User: The target is an RNase III domain-containing protein from Aureobasidium, possibly just one domain of it. Where does the 78-residue minibinder sit?

Target: MDSFQQQEQRRQQQRTEELIGYRFRSNKYITEALTLCVPGGNYRLAVVGDCKMGSAMVDEWYLGNTPRKNWTTMRENLLGNINLTRVTRATGLAACVMSEGLPCSDKQAATFLEAVIGAVYVDSGYDMERVKSAMKTLGILQVVVFSPLRPD

Starting binder: MSPEERRRVVERAIRLMEREARRAARRLRREGRAEEIDREINRVYQRHLRRAAALGGVTLEGQVRMVQAFQRLIDEFS

Computed backbone of the complex, before any changes:
Amino acid sequence: MDSFQQQEQRRQQQRTEELIGYRFRSNKYITEALTLCVPGGNYRLAVVGDCKMGSAMVDEWYLGNTPRKNWTTMRENLLGNINLTRVTRATGLAACVMSEGLPCSDKQAATFLEAVIGAVYVDSGYDMERVKSAMKTLGILQVVVFSPLRPD
Amino acid sequence: MSPEERRRVVERAIRLMEREARRAARRLRREGRAEEIDREINRVYQRHLRRAAALGGVTLEGQVRMVQAFQRLIDEFS
Repeated sequence: MDSFQQQEQRRQQQRTEELIGYRFRSNKYITEALTLCVPGGNYRLAVVGDCKMGSAMVDEWYLGNTPRKNWTTMRENLLGNINLTRVTRATGLAACVMSEGLPCSDKQAATFLEAVIGAVYVDSGYDMERVKSAMKTLGILQVVVFSPLRPD
Repeated sequence: MSPEERRRVVERAIRLMEREARRAARRLRREGRAEEIDREINRVYQRHLRRAAALGGVTLEGQVRMVQAFQRLIDEFS
């Protein structure tokens, strides 16, 4: 990786950190998350991110005592590719990455957000509070992080 | 806060968000700044989500409803 590419990657990381409210302890996982359009790039971190965002959401769903099909619908609305793409683009996070000098695709945008959350989880030492905080900063899920159980 | 009161907080937040976001998006379009519309809609969405949450009104169902309103606003100006 030449000097120009290293500088650009540092800028991308700094922009990402500002938008999600988390500073990476190492550049290892954020570098992987920023790796688009190659076999084995950021897809494994995206799997981690998808699962951990689901984990952040499921506790509140369980306490709400609604049927399983409500979980499926709610998860699709909050964590499905349509919403994740719109969040990634509207927050400016999608602008942190380019695909061959062009803006990333909708699928790449959603995958990138998932990979960034996965990177937060692993870099933080598997800390769900950092995942929840990043989701709150991005506007994906507010109620789970700061919504105490209600009497009724 | 009762479930009905929480629902009303979210309904009010959605109405205020929609009014404010539409006003801002139309202004940006008139000014030739259409590329800023999505970011501004998101800023309005997050502000009203945080205000509704601070009032204790946001359940998971409420969050879903606010996200759906946010998505409709993005689609309206796309």

Expert: The site spans helical target residues, including Met57, Trp61, Met74, Leu78, Arg86 and Ala90, and a loop from Gly139 to Val143. The binder faces it mainly with its second and third helices. All structures and outcomes here are computed predictions, not measurements.

User: The first step changes binder Val58 to Glu. This loop residue only grazes target Val143. What happens?

Expert: It underperforms the starting design by a wide margin in silico. No reliable bound arrangement is predicted, so there are no new contacts to read. A charge may be poorly tolerated beside the target's nonpolar Val143.

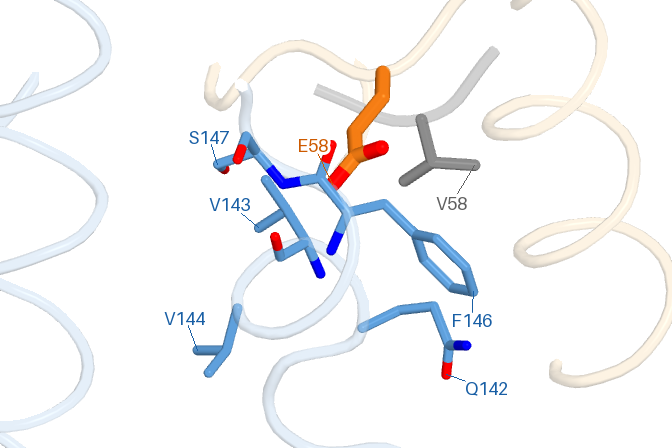
Binder Val58 to Glu near target Gln142, Val143 and Val144, with the old side chain gray, the new one orange and target residues blue. Dashes in these pictures mark polar contacts in a single prediction; the text follows the consensus of the predictions, so the two can differ.

User: What about binder Arg39 to Glu, on helix 2, where it brushes target Ala90 and Gly92?

Expert: The result is level with the parent, meaning the best design so far, which stays in place. Glu39 still skims target Ala90, probably too peripheral a contact for the charge reversal to matter.

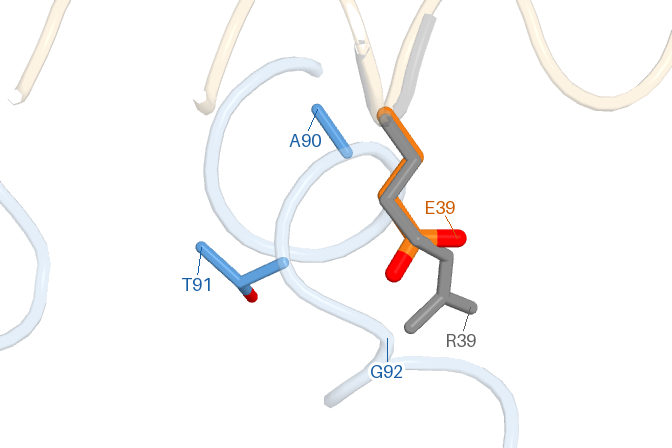
Binder Arg39 to Glu beside target Ala90, Thr91 and Gly92.

User: On helix 3, binder Leu60 nestles among target Met57, Glu60, Trp61, Met74 and Val143. How does Leu60 to Met fare?

Expert: It heavily underperforms in silico, and the complex cannot be modelled with confidence. Both side chains are hydrophobic, so the pocket may need leucine's branched shape rather than a longer, more flexible chain.

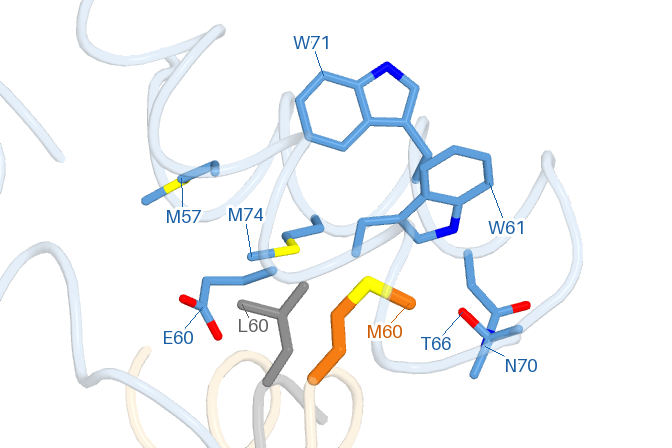
Binder Leu60 to Met among target Met57, Glu60, Trp61 and Met74.

User: And binder Asn42 to Phe, on helix 2? The asparagine rests against target Ala90.

Expert: This substitution far outperforms the parent in silico and is carried forward. Phe42 lies against target Val87, Ala90, Thr91 and Leu138, and its ring likely buries a largely nonpolar patch that the small amide leaves uncovered. Elsewhere, binder Gln46 shifts its hydrogen bond from the backbone of target Leu138 to that of Thr137, and binder Phe70 meets target Arg86.

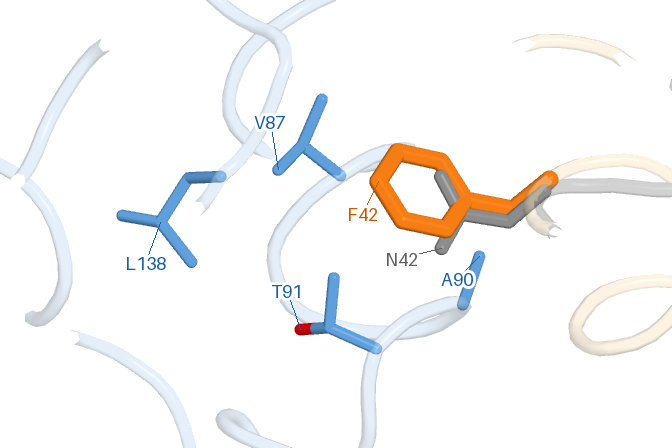
Binder Asn42 to Phe with target Val87, Ala90, Thr91 and Leu138.

User: One turn away, binder Asp38 makes faint contact with target Ala90. What does Asp38 to Tyr do?

Expert: It matches the new parent in silico and is not kept. Tyr38 hardly reaches target Ala90 either, which suggests that a ring adds little without a surface to cover.

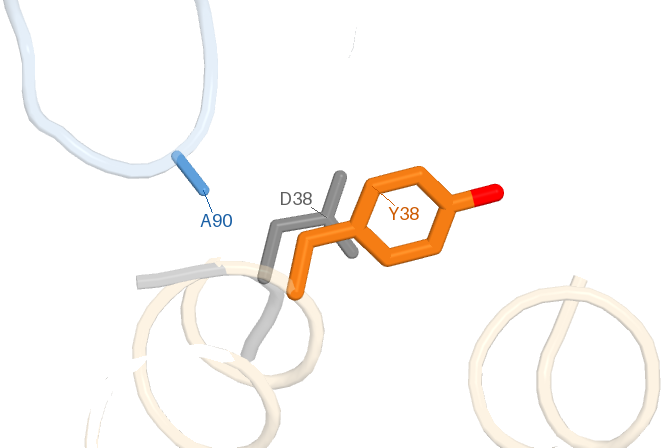
Binder Asp38 to Tyr next to target Ala90.

User: Binder Gln71 hydrogen-bonds to target Asn83 and Arg86, and also leans on that arginine. What comes of Gln71 to Arg?

Expert: The variant underperforms in silico. Arg71 trades those contacts for a hydrogen bond to target Asn77, and binder Tyr45 loses its bond to the backbone of target Gly139. Repulsion from the target's Arg86 may turn the new side chain away.

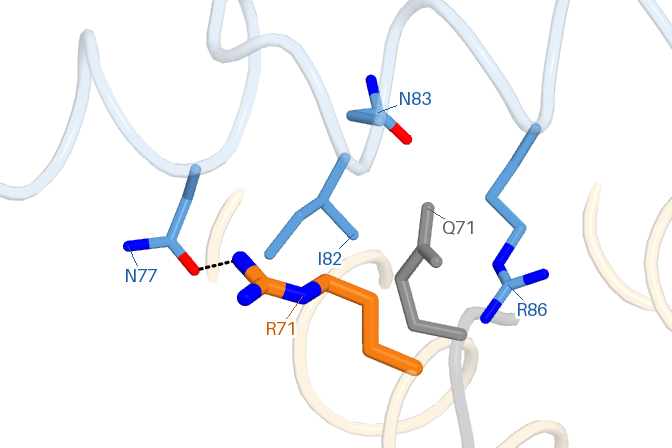
Binder Gln71 to Arg with target Asn77, Ile82, Asn83 and Arg86.

User: How about binder Arg50 to Gln? The arginine lightly touches target Lys136, Thr137 and Gln142.

Expert: There is no real change in silico, so the parent stays. Gln50 retains only a glancing contact with target Gln142, and binder Phe42 slips off target Val87. The arginine's light contacts seem dispensable.

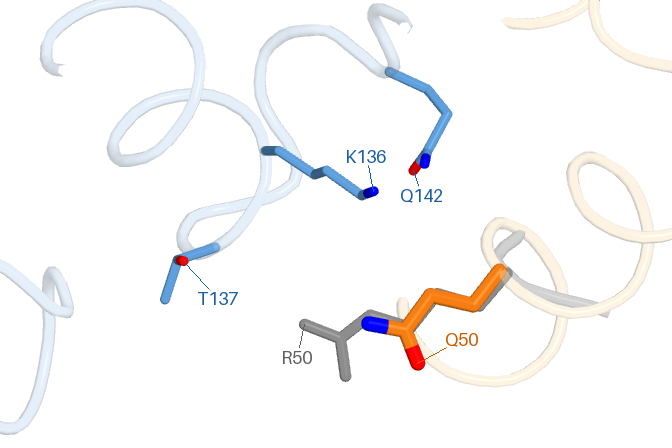
Binder Arg50 to Gln near target Lys136, Thr137 and Gln142.

User: Binder Leu49 lies against target Gln142. What follows from Leu49 to Val?

Expert: This step ties with the parent and is not retained. The smaller Val49 still reaches target Gln142. Binder Val58 gains a backbone-to-backbone hydrogen bond with target Val144, while binder Gln63 loses its bonds to target Gly139 and Ile140, so the shifts may offset each other.

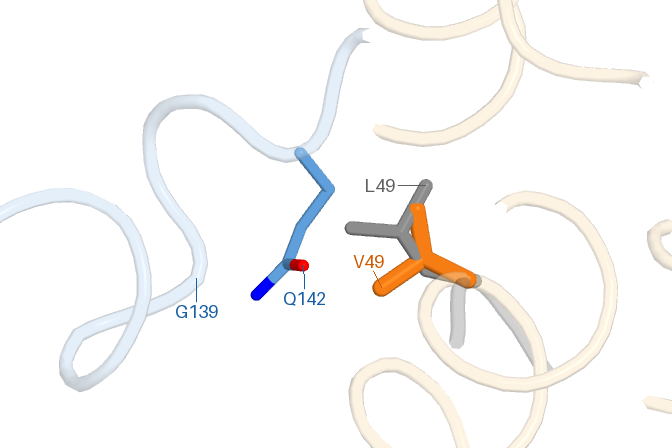
Binder Leu49 to Val beside target Gly139 and Gln142.

User: What does binder Leu60 to Met do with Phe42 present? Here the leucine contacts target Met57, Glu60, Trp61 and Met74.

Expert: Again it underperforms severely in silico. This time there is a modelled complex, in which Met60 loses target Trp61 and picks up Leu141. Seeing the same outcome in two backgrounds supports the idea that this pocket selects for shape as well as hydrophobicity.

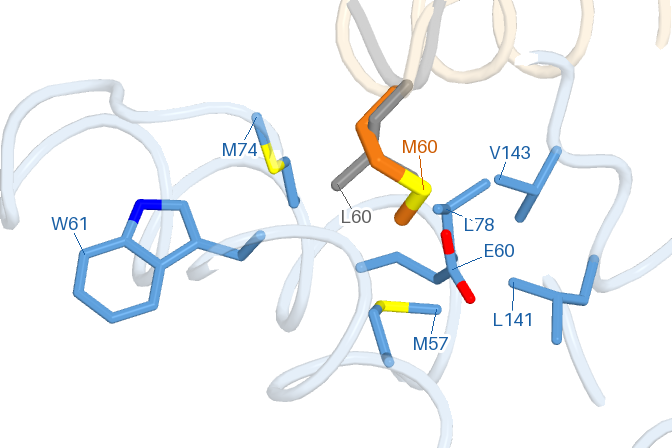
Binder Leu60 to Met amid target Met57, Glu60, Trp61, Met74 and Leu141.

User: Binder Gln63 hydrogen-bonds to the backbone of target Gly139, Ile140 and Gln142, and sits against Leu141 and Gln142. What about Gln63 to His?

Expert: In silico, it greatly underperforms the parent. His63 presses against target Leu78, Ile140, Leu141 and Gln142, but of the hydrogen bonds only that to Gly139 survives. Binder Leu60 also loses target Met57. The rigid ring probably cannot meet the loop's backbone as a flexible amide can.

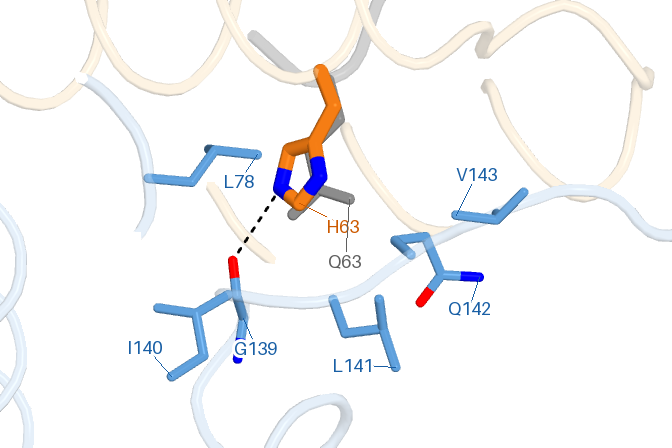
Binder Gln63 to His with target Leu78 and the loop from Gly139 to Val143.

User: Back at binder Leu49, against target Gln142, how does Leu49 to Ile compare?

Expert: It comes out about even, leaving the parent unchanged. Ile49 holds the contact with target Gln142, though binder Ala53 loses its own. As with valine, the exact shape appears unimportant here.

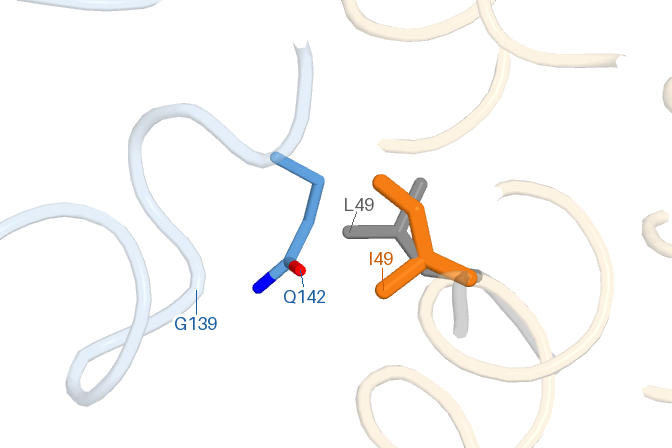
Binder Leu49 to Ile beside target Gly139 and Gln142.

User: Binder Tyr45 hydrogen-bonds to the backbone of target Gly139. What is the effect of Tyr45 to Trp?

Expert: The two perform alike in silico, and tyrosine stays. Trp45 loses the bond and merely grazes target Gly139. Either that bond contributes little, or new packing compensates, with binder Gln63 meeting target Leu78 and binder Val67 meeting target Asn83.

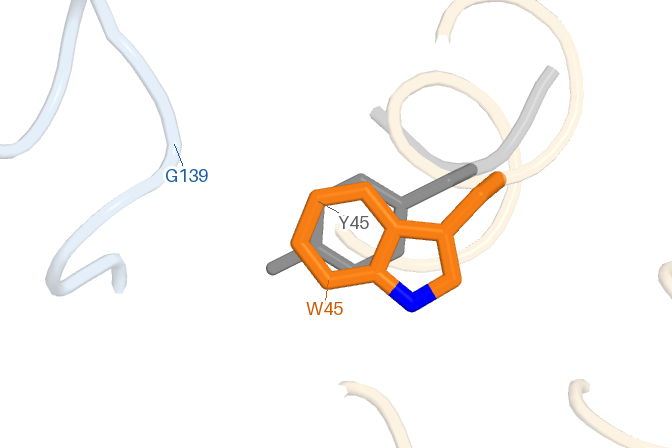
Binder Tyr45 to Trp next to target Gly139.

User: In the current parent, binder Val58 rests on target Val143. What happens with Val58 to Asp?

Expert: It underperforms by a large margin in silico. Asp58 gives up that packing for faint contacts with target Gln142, Val144 and Arg150. Both acidic replacements fare poorly, plausibly because a carboxylate is costly to strip of water and cannot replace a nonpolar contact.

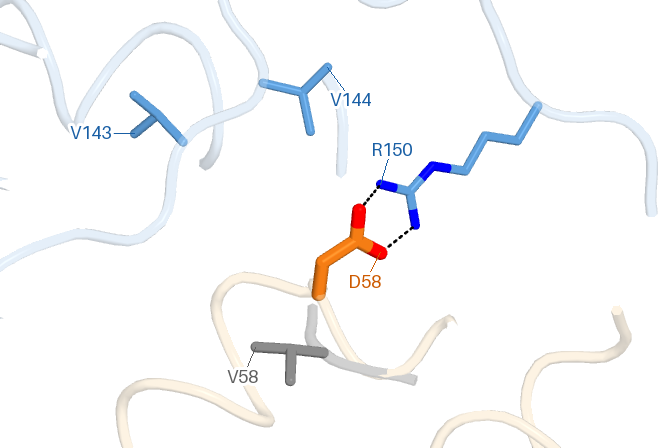
Binder Val58 to Asp near target Val143, Val144 and Arg150.

User: The next step combines binder Gln46 to Leu, Leu49 to Thr and Ile74 to Phe. Beforehand, Gln46 bonds to the backbone of target Thr137, Leu49 contacts target Gln142, and Ile74 contacts target Arg86. How does the set do?

Expert: Together they outperform the parent in silico, and all three are carried forward. Leu46 loses the hydrogen bond and skims target Thr137, Leu138, Gly139 and Gln142. Thr49 stays against target Gln142, and Phe74 against target Arg86, which binder Phe70 now largely leaves. Binder Gln63 loses its bonds to target Gly139 and Ile140 but gains contact with Leu78. An aromatic ring can pair well with arginine, which might help, but no substitution is isolated, so none can take the credit.

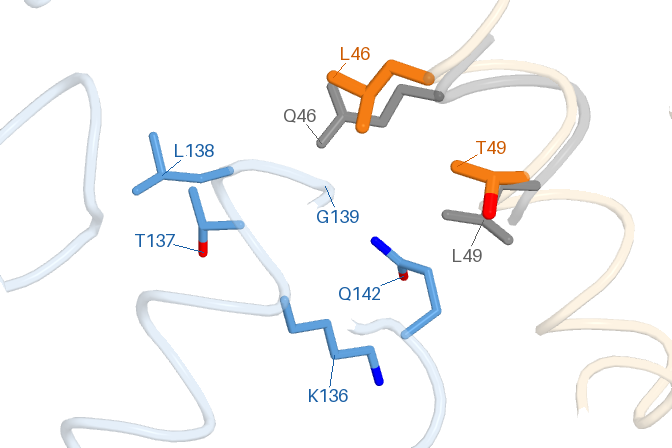
Binder Gln46 to Leu and Leu49 to Thr with target Lys136, Thr137, Leu138, Gly139 and Gln142.

User: Binder Phe70 now only brushes target Asn83 and Arg86. What about Phe70 to Arg?

Expert: This design outperforms in silico and becomes the parent. Arg70 hydrogen-bonds to target Asn83, while binder Gln71 lets go of target Asn83 and Arg86. A long hydrogen-bond donor may suit this polar patch better than a loosely placed ring, although the exchange of contacts does not fully explain the gain.

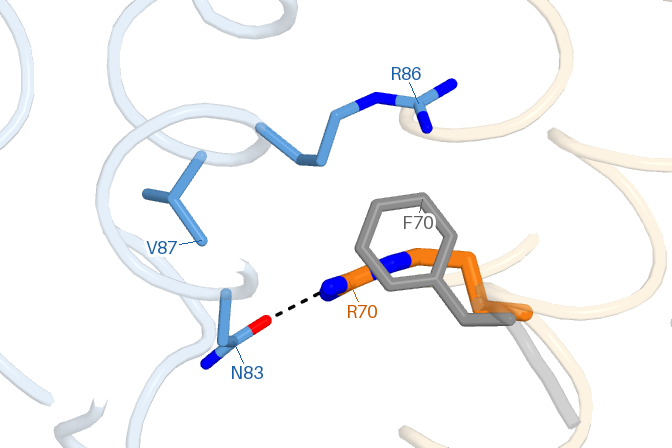
Binder Phe70 to Arg with target Asn83, Arg86 and Val87.

User: Binder Gln68 hydrogen-bonds to target Asn77. What does Gln68 to Arg give?

Expert: It is on a par with the parent in silico and is not adopted. Arg68 keeps the bond and adds packing against target Asn77, so either long polar side chain seems able to serve.

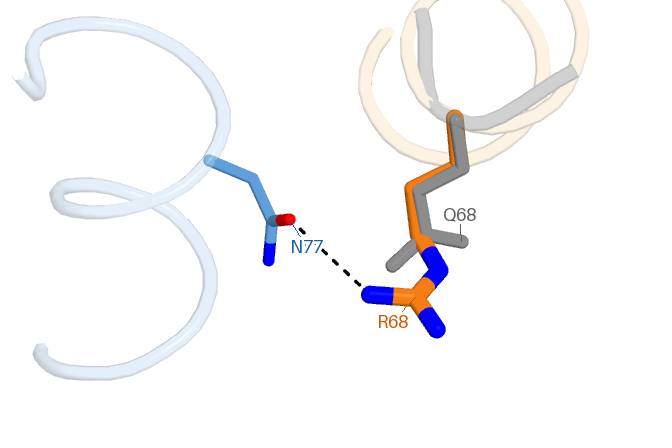
Binder Gln68 to Arg next to target Asn77.

User: And binder Arg39 to Glu on this parent, where the arginine just reaches target Ala90?

Expert: Once more the prediction is essentially unchanged, and arginine remains. Glu39 has the same marginal contact, consistent with a position at the rim of the interface.

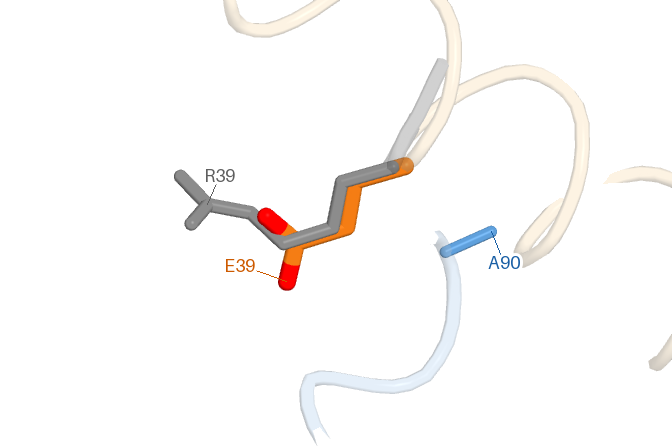
Binder Arg39 to Glu beside target Ala90.

User: Binder Gln63 now sits against target Leu78 and Leu141 and bonds to the backbone of Gln142. How does Gln63 to Ser fare?

Expert: Serine underperforms glutamine in silico. Ser63 makes only slight contact with target Leu78, Ile140, Leu141 and Gln142, and binder Gln68 loses its bond to target Asn77. Serine is probably too short. Taken with histidine, this suggests that the position needs both reach and suitable hydrogen-bond geometry.

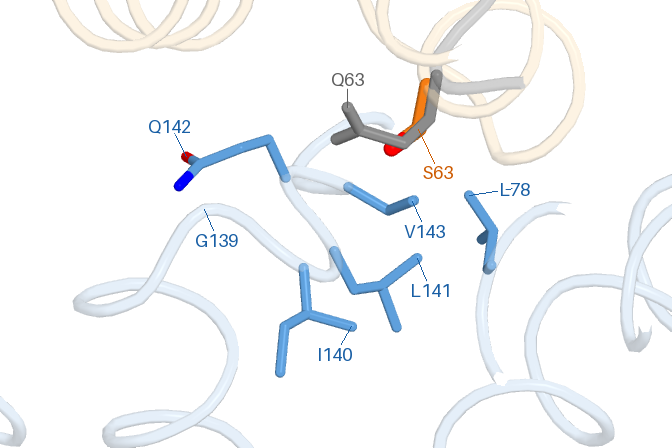
Binder Gln63 to Ser with target Leu78 and the loop from Gly139 to Val143.

User: Which design is best overall?

Expert: It is the binder carrying Asn42 to Phe, Gln46 to Leu, Leu49 to Thr, Phe70 to Arg and Ile74 to Phe. It far outperforms the start in silico, and its interface is predicted with confidence.

Final binder: MSPEERRRVVERAIRLMEREARRAARRLRREGRAEEIDREIFRVYLRHTRRAAALGGVTLEGQVRMVQARQRLFDEFS

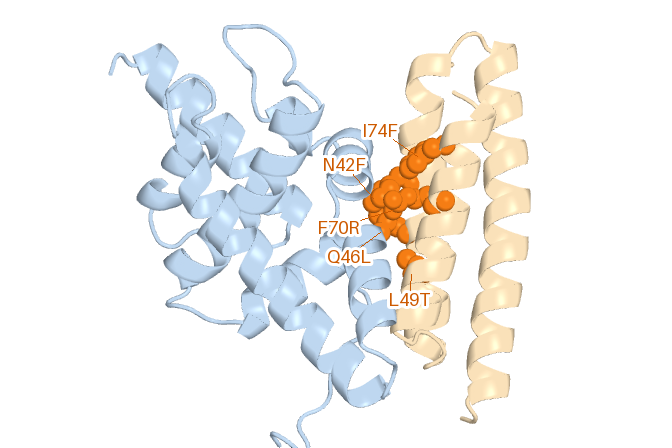
The whole final complex, with the target pale blue, the binder pale orange and the side chains that differ from the start as orange spheres.

User: So what does this target want from a binder?

Expert: The predictions favor well-fitted nonpolar anchors on the binder: an aromatic ring at 42 over target Val87, Ala90 and Thr91, leucine at 60 among target Met57, Trp61 and Met74, and valine at 58 beside target Val143. They also favor polar side chains with reach, namely glutamine at 63 for the target loop's backbone and arginine at 70 for target Asn83. Binder Leu46, Thr49 and Phe74 are supported only as a set. Binder Val64 and Val67 cover target Leu78 in the model, but remain untested.

Binder positions 38, 39, 45, 49, 50 and 68 tolerate the single substitutions tried, without gain. The predictions argue against an acidic residue at binder position 58, methionine at 60, histidine or serine at 63, and arginine at 71.